# Mutating a nanobody against a CID domain-containing protein

The starting design is a 117-residue nanobody (VHH) that lays its three binding loops across helices of a CID domain-containing protein from Caenorhabditis japonica. All structures and outcomes here are computed rather than measured, with each effect judged by comparing predicted interfaces.

Target sequence: MLLKSAISAGTDEKRVALFYVMNDVVQKAKMKHADMLIPAFQPAVLTAVGIGRKQDKVKLVMKRCIQIFKSRNVFSPASITAMENLLGAF

Starting nanobody: QVQLQESGGGLVQPGGSLRLSCAASGFTFEDYHYRWYRQAPGEEREFVAFILPYVDYTNYADSVKGRFTISRDNGKNTLYLQMNSLKPEDTAVYFCVASTMYGDDSWGQGTQVTVSS

Predicted structure:
């Protein structure tokens, strides 16, 4: 599974790279109305945000992705709030 | 409006090399993640390689590992696929793909690679 591969990679860049792949998966799942699997990605999203928030360029990308999650209801409001709180202000 | 144009395909002998290019226009090149796919006649499209924005991370299909290298030049808005040690089974139309943060894919029109004696 891509999540296990990213965790085993062991570098901050590789963990954040999984965030991009995960975003592609959940956005496509949302478009196909296959929403039931999306909540399972929340722990991986939070892990990636905790790492990526330390690099300004990555933090900006994650902020844009989370804003899209919110506008499209990809994750629950509680999940979005948790992601936003963890990402923090600039 | 994402526009992708592949080039560099052609006929090559087994063991040879080719370098494919994918010129991107009409968007911010570094904000997308890019992939190469290929399609042999009568087959479904097959993943070849991807490269992510802002990080030095690449990944390859097992069938091409060690032989193919994906790269990008942000200054030229161009994606590359260096293909070495080519085999007849690499014969296919090769497509570059740009994926947005919304999950939308934009595909190039493809470039033919033929590996034959």
């Amino acid at each position: 599974m891509l999540l296990k591969s990213a965790i085993s990679a062991g570098t901050d860049e590789k963990r954040v790279a999984l965030f991009y792949v995960m975003n592609d998966v959940v956005q496509k799942a949302k478009m196909k109305h296959a929403d039931m699997l999306i909540p399972a990605f929340q722990p991986a999203v939070l892990t990636a945000v905790g790492i990526g928030r330390k690099q300004d360029k990555v933090k900006l990308v994650m902020k844009r992705c989370i804003q899209i999650f919110k506008s499209r209801n990809v994750f629950s409001p509680a999940s979005i709030t948790a992601m936003e709180n963890l990402l923090g202000a600039f | 409006q994402v526009q992708l144009q592949e080039s560099g395909g052609g006929l090559v002998q087994p063991g040879g090399s080719l370098r494919l290019s994918c010129a991107a226009s009409g968007f911010t090149f570094e904000d997308y993640h890019y992939r190469w796919y290929r399609q042999a006649p009568g087959e479904e499209r097959e993943f070849v390689a991807f490269i992510l924005p802002y990080v030095d991370y690449t990944n390859y299909a097992d069938s091409v590992k060690g032989r193919f290298t994906i790269s990008r030049d942000n200054g030229k808005n161009t994606l590359y696929l260096q293909m070495n040690s080519l085999k007849p089974e690499d014969t296919a139309v090769y497509f570059c793909v740009a994926s947005t943060m919304y999950g939308d894919d934009s595909w190039g029109q493809g470039t033919q690679v033929t590996v034959s004696s």

Numbering runs sequentially along each chain rather than following an antibody scheme. In CDR1, the nanobody's Asp31 forms a salt bridge with target Arg64. CDR2 covers target Ala17, Tyr20, Val21 and their neighbours, while CDR3 makes backbone hydrogen bonds to target Asn23, Lys28 and Arg72.

Every mutation is in the nanobody. Each variant is made from, and compared with, the reference: the leading design at that point.

## Met101Phe and Tyr102Phe

What happens with phenylalanine at both of these CDR3 positions?

Prediction: The variant scores below the reference. Met101 lies against target Val61, Arg64 and Cys65, and Tyr102 against target Ile68, but the mutant cannot be placed reliably. A rigid ring may fit poorly at 101, though either mutation could be responsible.

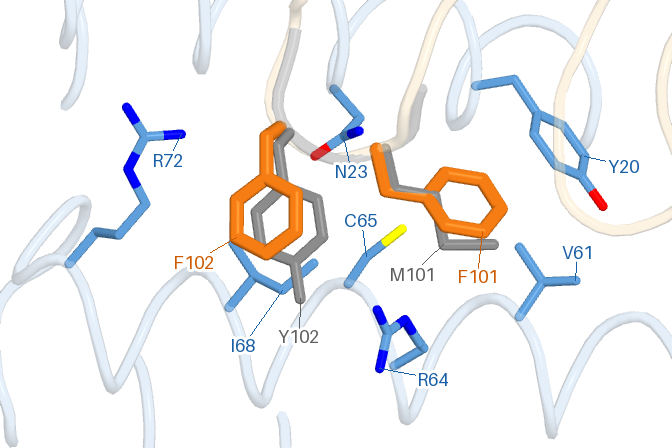
Met101Phe and Tyr102Phe near target Val61, Cys65 and Ile68, with old side chains gray, new ones orange and target residues blue. The close-ups each come from a single predicted structure, whose polar contacts are dashed; the text counts only contacts that most of the models share.

## Met101Leu

How does leucine compare with methionine at 101?

Prediction: It scores above the reference, and Leu101 is carried forward. The backbone hydrogen bond to target Asn23 stays, as do contacts with target Arg64 and Cys65, while the one with Val61 drops away. Contacts alone do not explain the gain; leucine may fill the site with less flexibility to give up.

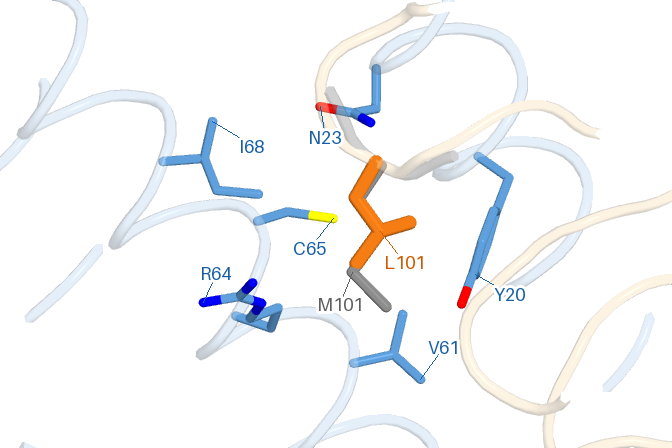
Met101Leu with target Asn23, Val61, Arg64 and Cys65.

## Pro53Leu and Tyr54Arg

What do leucine at 53 and arginine at 54 do in CDR2?

Prediction: The pair scores level with the reference and is not kept. Leu53 gives up proline's contact with target Tyr20, while Arg54 meets target Val61 as tyrosine does, perhaps through the nonpolar stem of its side chain.

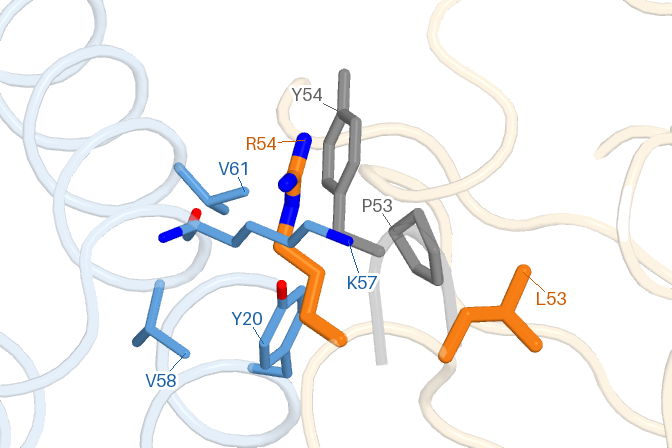
Pro53Leu and Tyr54Arg with target Tyr20, Lys57 and Val61.

## Ser99Thr

Does an added methyl group at CDR3 position 99 matter?

Prediction: The score is about the same, so serine stays. Threonine rests against target Asp24, which serine only grazes, but the closer contact brings no clear benefit.

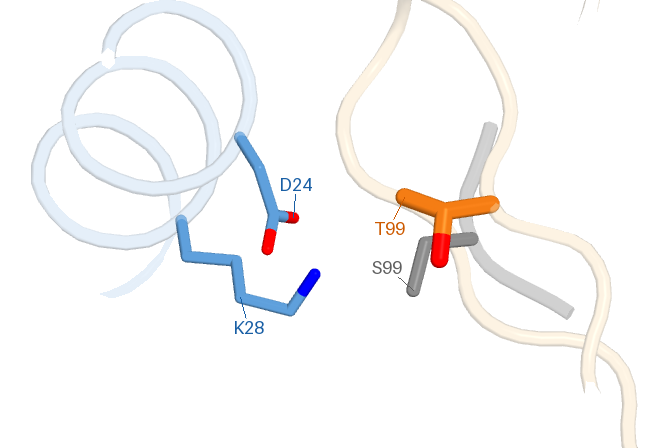
Ser99Thr with target Asp24 and Lys28.

## Asp56Gln and Leu101Tyr

How does glutamine at 56 fare alongside tyrosine at 101?

Prediction: This variant scores far below the reference. Its position on the target becomes uncertain. Asp56, in CDR2, only brushes target Glu13, whereas Leu101 sits against target Arg64 and Cys65. That makes the bulky ring the likelier cause, although it is not tested alone.

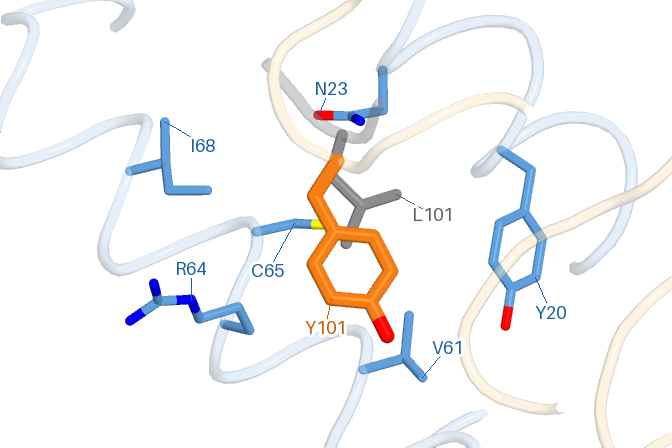
Leu101Tyr with target Asn23, Arg64 and Cys65.

## Tyr54Ile

What if a branched aliphatic side chain replaces the ring at 54?

Prediction: The variant scores above the reference and takes its place. Tyrosine contacts only target Val61, while isoleucine also reaches target Tyr20, Lys57 and Val58. The nanobody's Pro53 loses touch with Tyr20, but a compact hydrophobe at 54 seems to nestle better among these side chains.

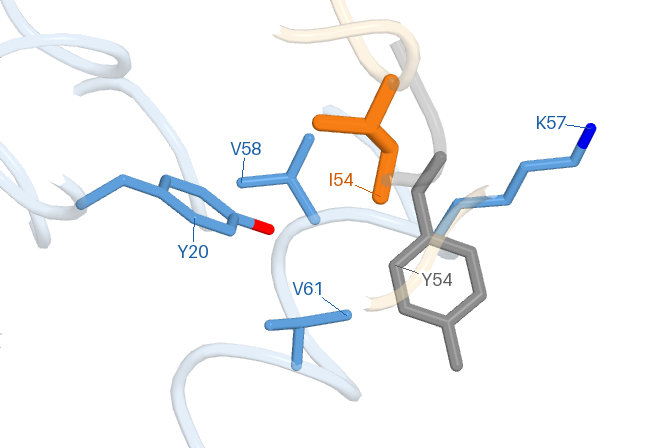
Tyr54Ile with target Tyr20, Lys57, Val58 and Val61.

## Leu52Gly

What follows from removing the side chain at CDR2 position 52?

Prediction: The score falls below the reference. Leucine covers target Val16, Ala17 and Tyr20, and glycine keeps no lasting contact, probably leaving this hydrophobic patch underfilled. The nanobody's Pro53 regains target Tyr20, but its Val55 loses target Val16 and its Arg35 approaches the similarly charged target Lys28.

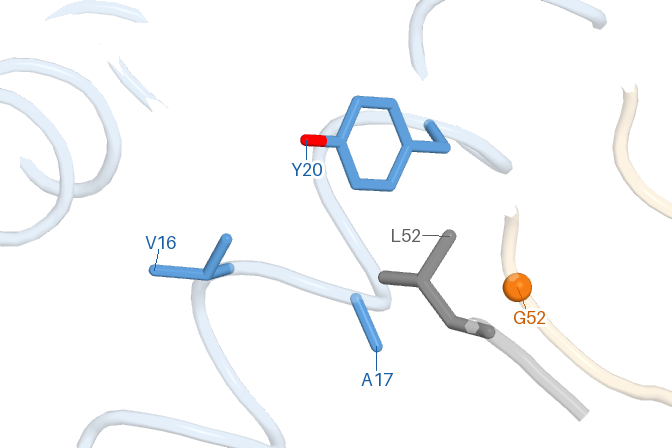
Leu52Gly with target Val16, Ala17 and Tyr20.

## Gly103Pro

How does proline behave at CDR3 position 103?

Prediction: It scores far below the reference. The backbone of Gly103 hydrogen-bonds to target Lys28, and with proline no dependable binding arrangement emerges. Proline restricts backbone angles, so it may deny the loop the shape it needs.

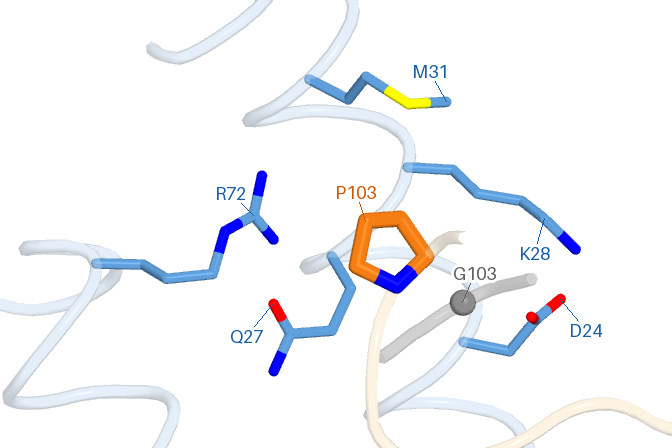
Gly103Pro with target Asp24, Gln27 and Lys28.

## Tyr102Glu

What does an acidic residue do at 102?

Prediction: Glutamate scores above the reference and is adopted. Like tyrosine, it lies against target Ile68 and Arg72 and makes a backbone hydrogen bond to Arg72. The unchanged contacts do not explain the gain. Negative charge may suit the nearby arginine, though no salt bridge appears.

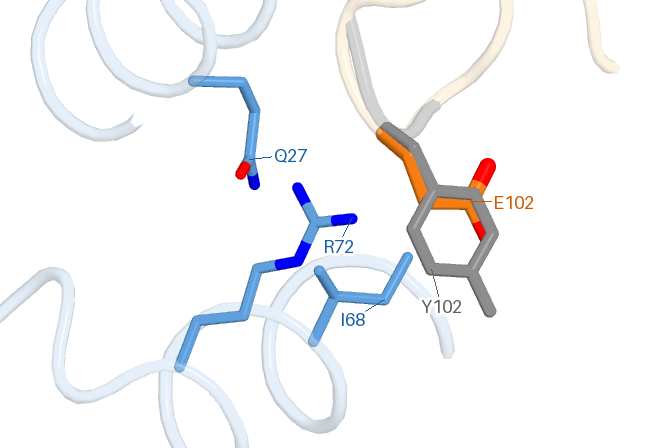
Tyr102Glu with target Gln27, Ile68 and Arg72.

## Pro53Met and Ser99Val

What comes of pairing methionine at 53 with valine at 99?

Prediction: Together they score above the reference, and both are carried forward. Neither proline nor methionine at 53 holds a contact here, while Val99 sits closer against target Asp24 than serine does. The nanobody's Arg35 gains a salt bridge to Asp24, although Ile54 loses target Val61 and Leu101 loses target Tyr20. The bridge may help, but neither mutation can be credited alone, and Thr99 makes the same Asp24 contact without a gain.

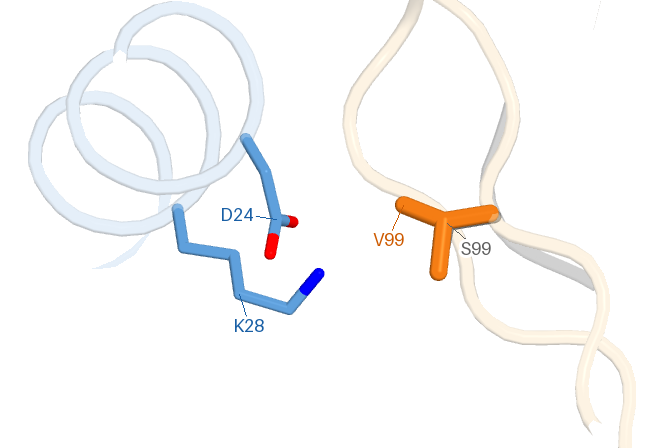
Ser99Val with target Asp24 and Lys28.

## Phe50Tyr

What is the effect of adding a hydroxyl to the ring at CDR2 position 50?

Prediction: The variant scores below the reference. Phenylalanine presses against target Ala17 and Val21, whereas tyrosine only skims them and Tyr20. The polar hydroxyl probably sits awkwardly on this nonpolar surface, and renewed contact between the nanobody's Leu101 and target Tyr20 does not compensate.

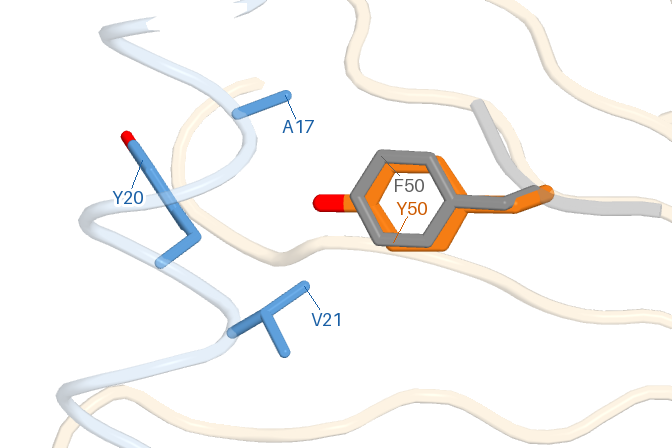
Phe50Tyr with target Ala17, Tyr20 and Val21.

## Leu52Ile

How does leucine's isomer perform at 52?

Prediction: Isoleucine scores below the reference. It keeps target Ala17 and Tyr20 but misses Val16. The nanobody's Phe50 also lifts off target Ala17 and Val21, and its Tyr57 off target Glu13. Branching nearer the backbone seems to disturb the fit of the whole loop.

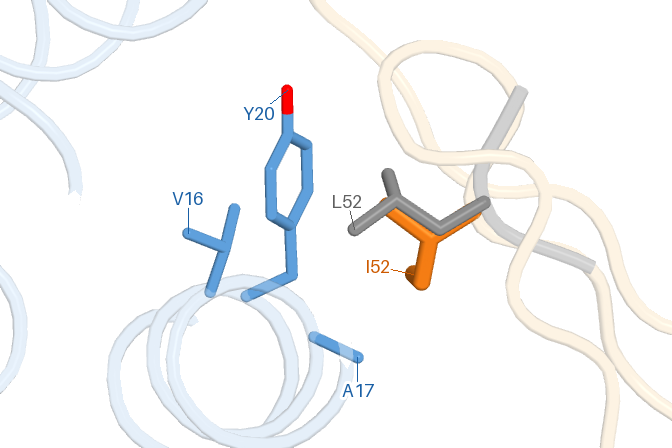
Leu52Ile with target Val16, Ala17 and Tyr20.

## Ile54Val and Val55His

What happens with valine at 54 and histidine at 55?

Prediction: The pair scores far below the reference. The shorter Val54 only grazes target Tyr20, Lys57 and Val58, and His55 leaves target Glu13 and Val16 to hydrogen-bond with target Gln55. The nanobody's Met53 gains target Val61, but Phe50 and Leu52 lose contacts and Glu30 loses its salt bridge to target Lys57. Looser hydrophobic packing is a plausible cause, with each mutation's share unknown.

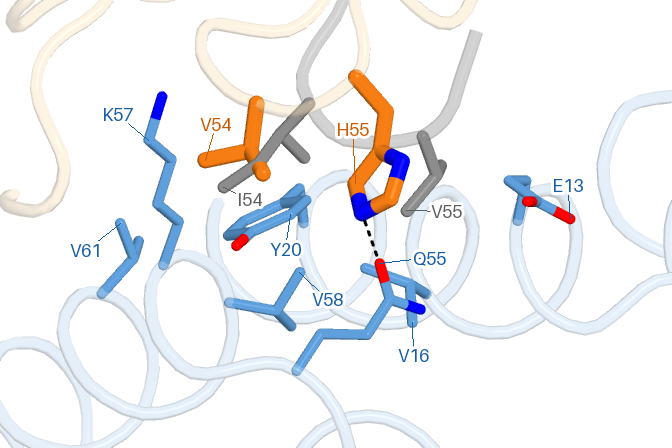
Ile54Val and Val55His with target Glu13, Val16, Tyr20, Gln55 and Val58.

## Leu101Met

How does the original methionine do in the current design?

Prediction: It scores far below the reference. Both residues make the backbone hydrogen bond to target Asn23 and touch target Val61, Arg64 and Cys65, and the nanobody's Ile54 even regains Val61. The contacts do not account for the drop, which agrees with the earlier preference for leucine.

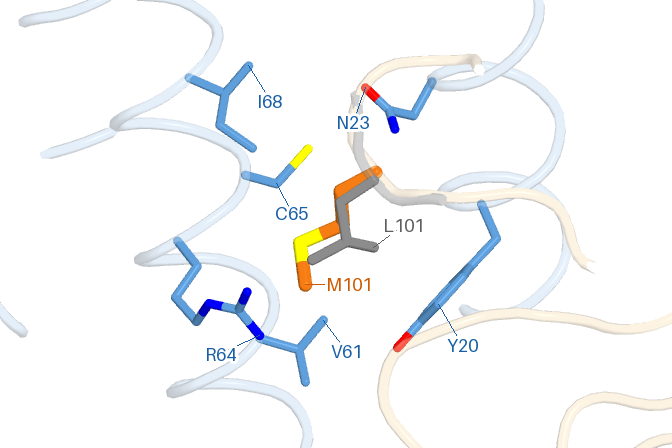
Leu101Met with target Asn23, Val61, Arg64 and Cys65.

## Leu101Val

What about a smaller branched side chain at 101?

Prediction: Valine lands far below the reference. It retains the bond to target Asn23 and the contact with Cys65 but appears too short to reach Val61 and Arg64. The salt bridge from the nanobody's Glu30 to target Lys57 also goes.

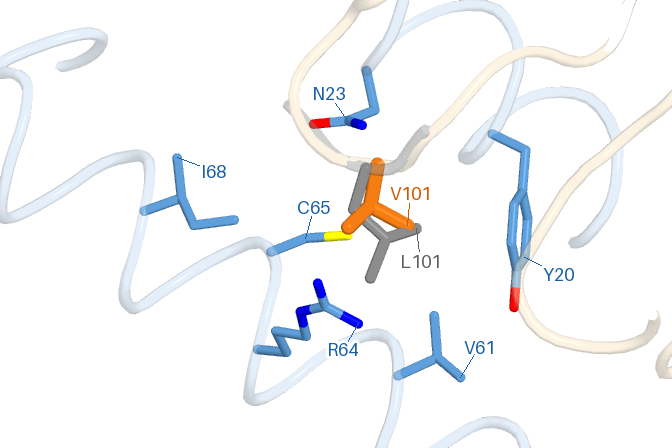
Leu101Val with target Val61, Arg64 and Cys65.

## Ile54Asn

How does a polar residue of similar size fare at 54?

Prediction: The score drops far below the reference. Asparagine keeps target Lys57 but loses Tyr20 and Val58, probably because its amide is a poor match for their nonpolar surfaces. The nanobody's Glu30 salt bridge and Phe50's contacts with target Ala17 and Val21 disappear too.

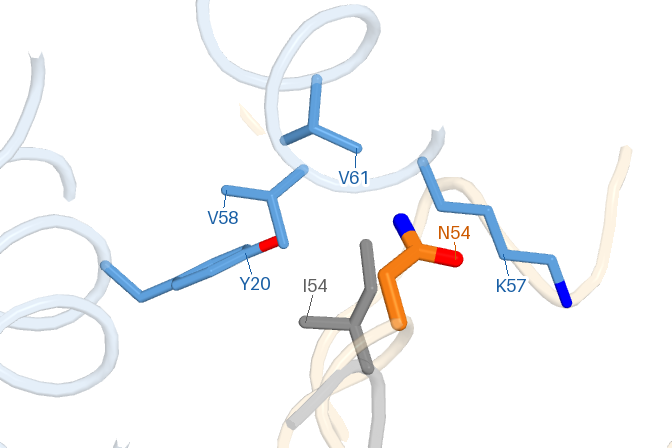
Ile54Asn with target Tyr20, Lys57 and Val58.

## Tyr32Lys

What does a positive charge do at CDR1 position 32?

Prediction: The variant scores on a par with the reference and is not adopted. Both side chains make only glancing contact with target Tyr20. A new backbone hydrogen bond from the nanobody's Glu30 to Tyr20 brings no clear advantage.

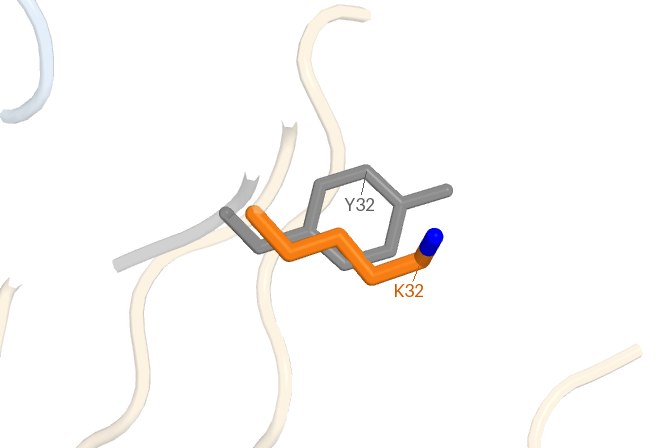
Close-up of Tyr32Lys, with no target residue near enough to draw.

## Tyr32Phe

Does removing the hydroxyl at 32 make a difference?

Prediction: The score is essentially unchanged, and tyrosine stays. Phenylalanine likewise just brushes target Tyr20, suggesting that this side chain contributes little to the interface.

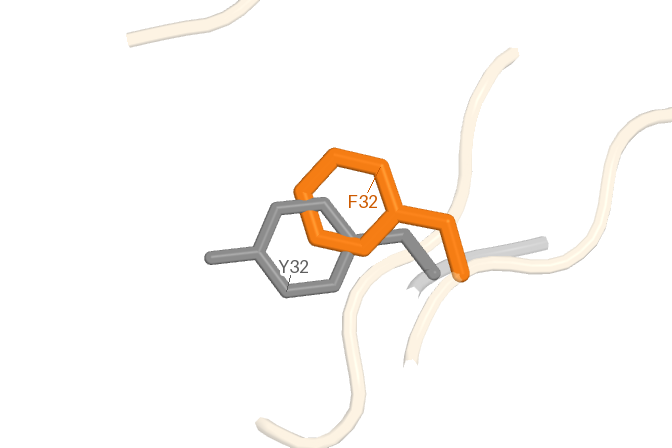
Close-up of Tyr32Phe, with no target residue in range.

## The resulting design

The best design carries Pro53Met, Tyr54Ile, Ser99Val, Met101Leu and Tyr102Glu. It scores far above the start, and its interface is predicted with confidence.

Final nanobody: QVQLQESGGGLVQPGGSLRLSCAASGFTFEDYHYRWYRQAPGEEREFVAFILMIVDYTNYADSVKGRFTISRDNGKNTLYLQMNSLKPEDTAVYFCVAVTLEGDDSWGQGTQVTVSS

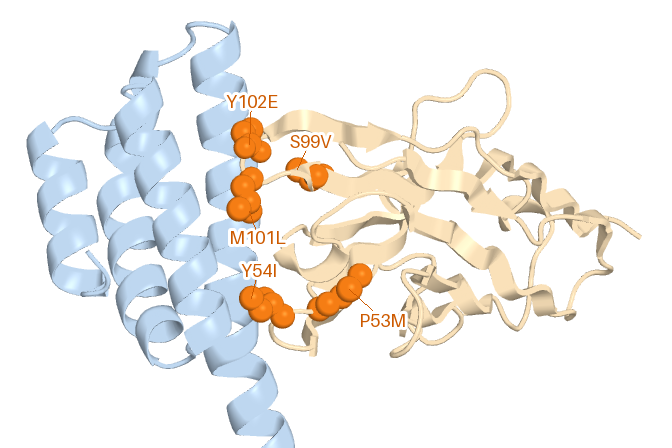
The final complex, with the target pale blue, the nanobody pale orange and the side chains that differ from the start as orange spheres.

## What this target wants from a binder

The predictions favor closely fitted hydrophobic side chains in CDR2: Phe50 over target Ala17 and Val21, Leu52 over target Val16, Ala17 and Tyr20, and Ile54 among target Tyr20, Lys57 and Val58. In CDR3 they favor Leu101 against target Val61, Arg64 and Cys65, Glu102 beside target Arg72, and glycine at 103, whose backbone bonds to target Lys28.

Around these, the nanobody's Glu30, Arg35 and Asp105 form modelled salt bridges with target Lys57, Asp24 and Lys28 respectively, though none is tested directly. Position 32 appears tolerant, and Met53 and Val99 are supported only as a pair.

The predictions argue against a hydroxyl on the ring at 50, glycine or isoleucine at 52, asparagine at 54, methionine or valine at 101, and proline at 103. Aromatic rings at 101, and valine at 54 with histidine at 55, also look unfavorable, on the evidence of double mutations only. At the central positions, side-chain shape seems to matter as much as hydrophobicity.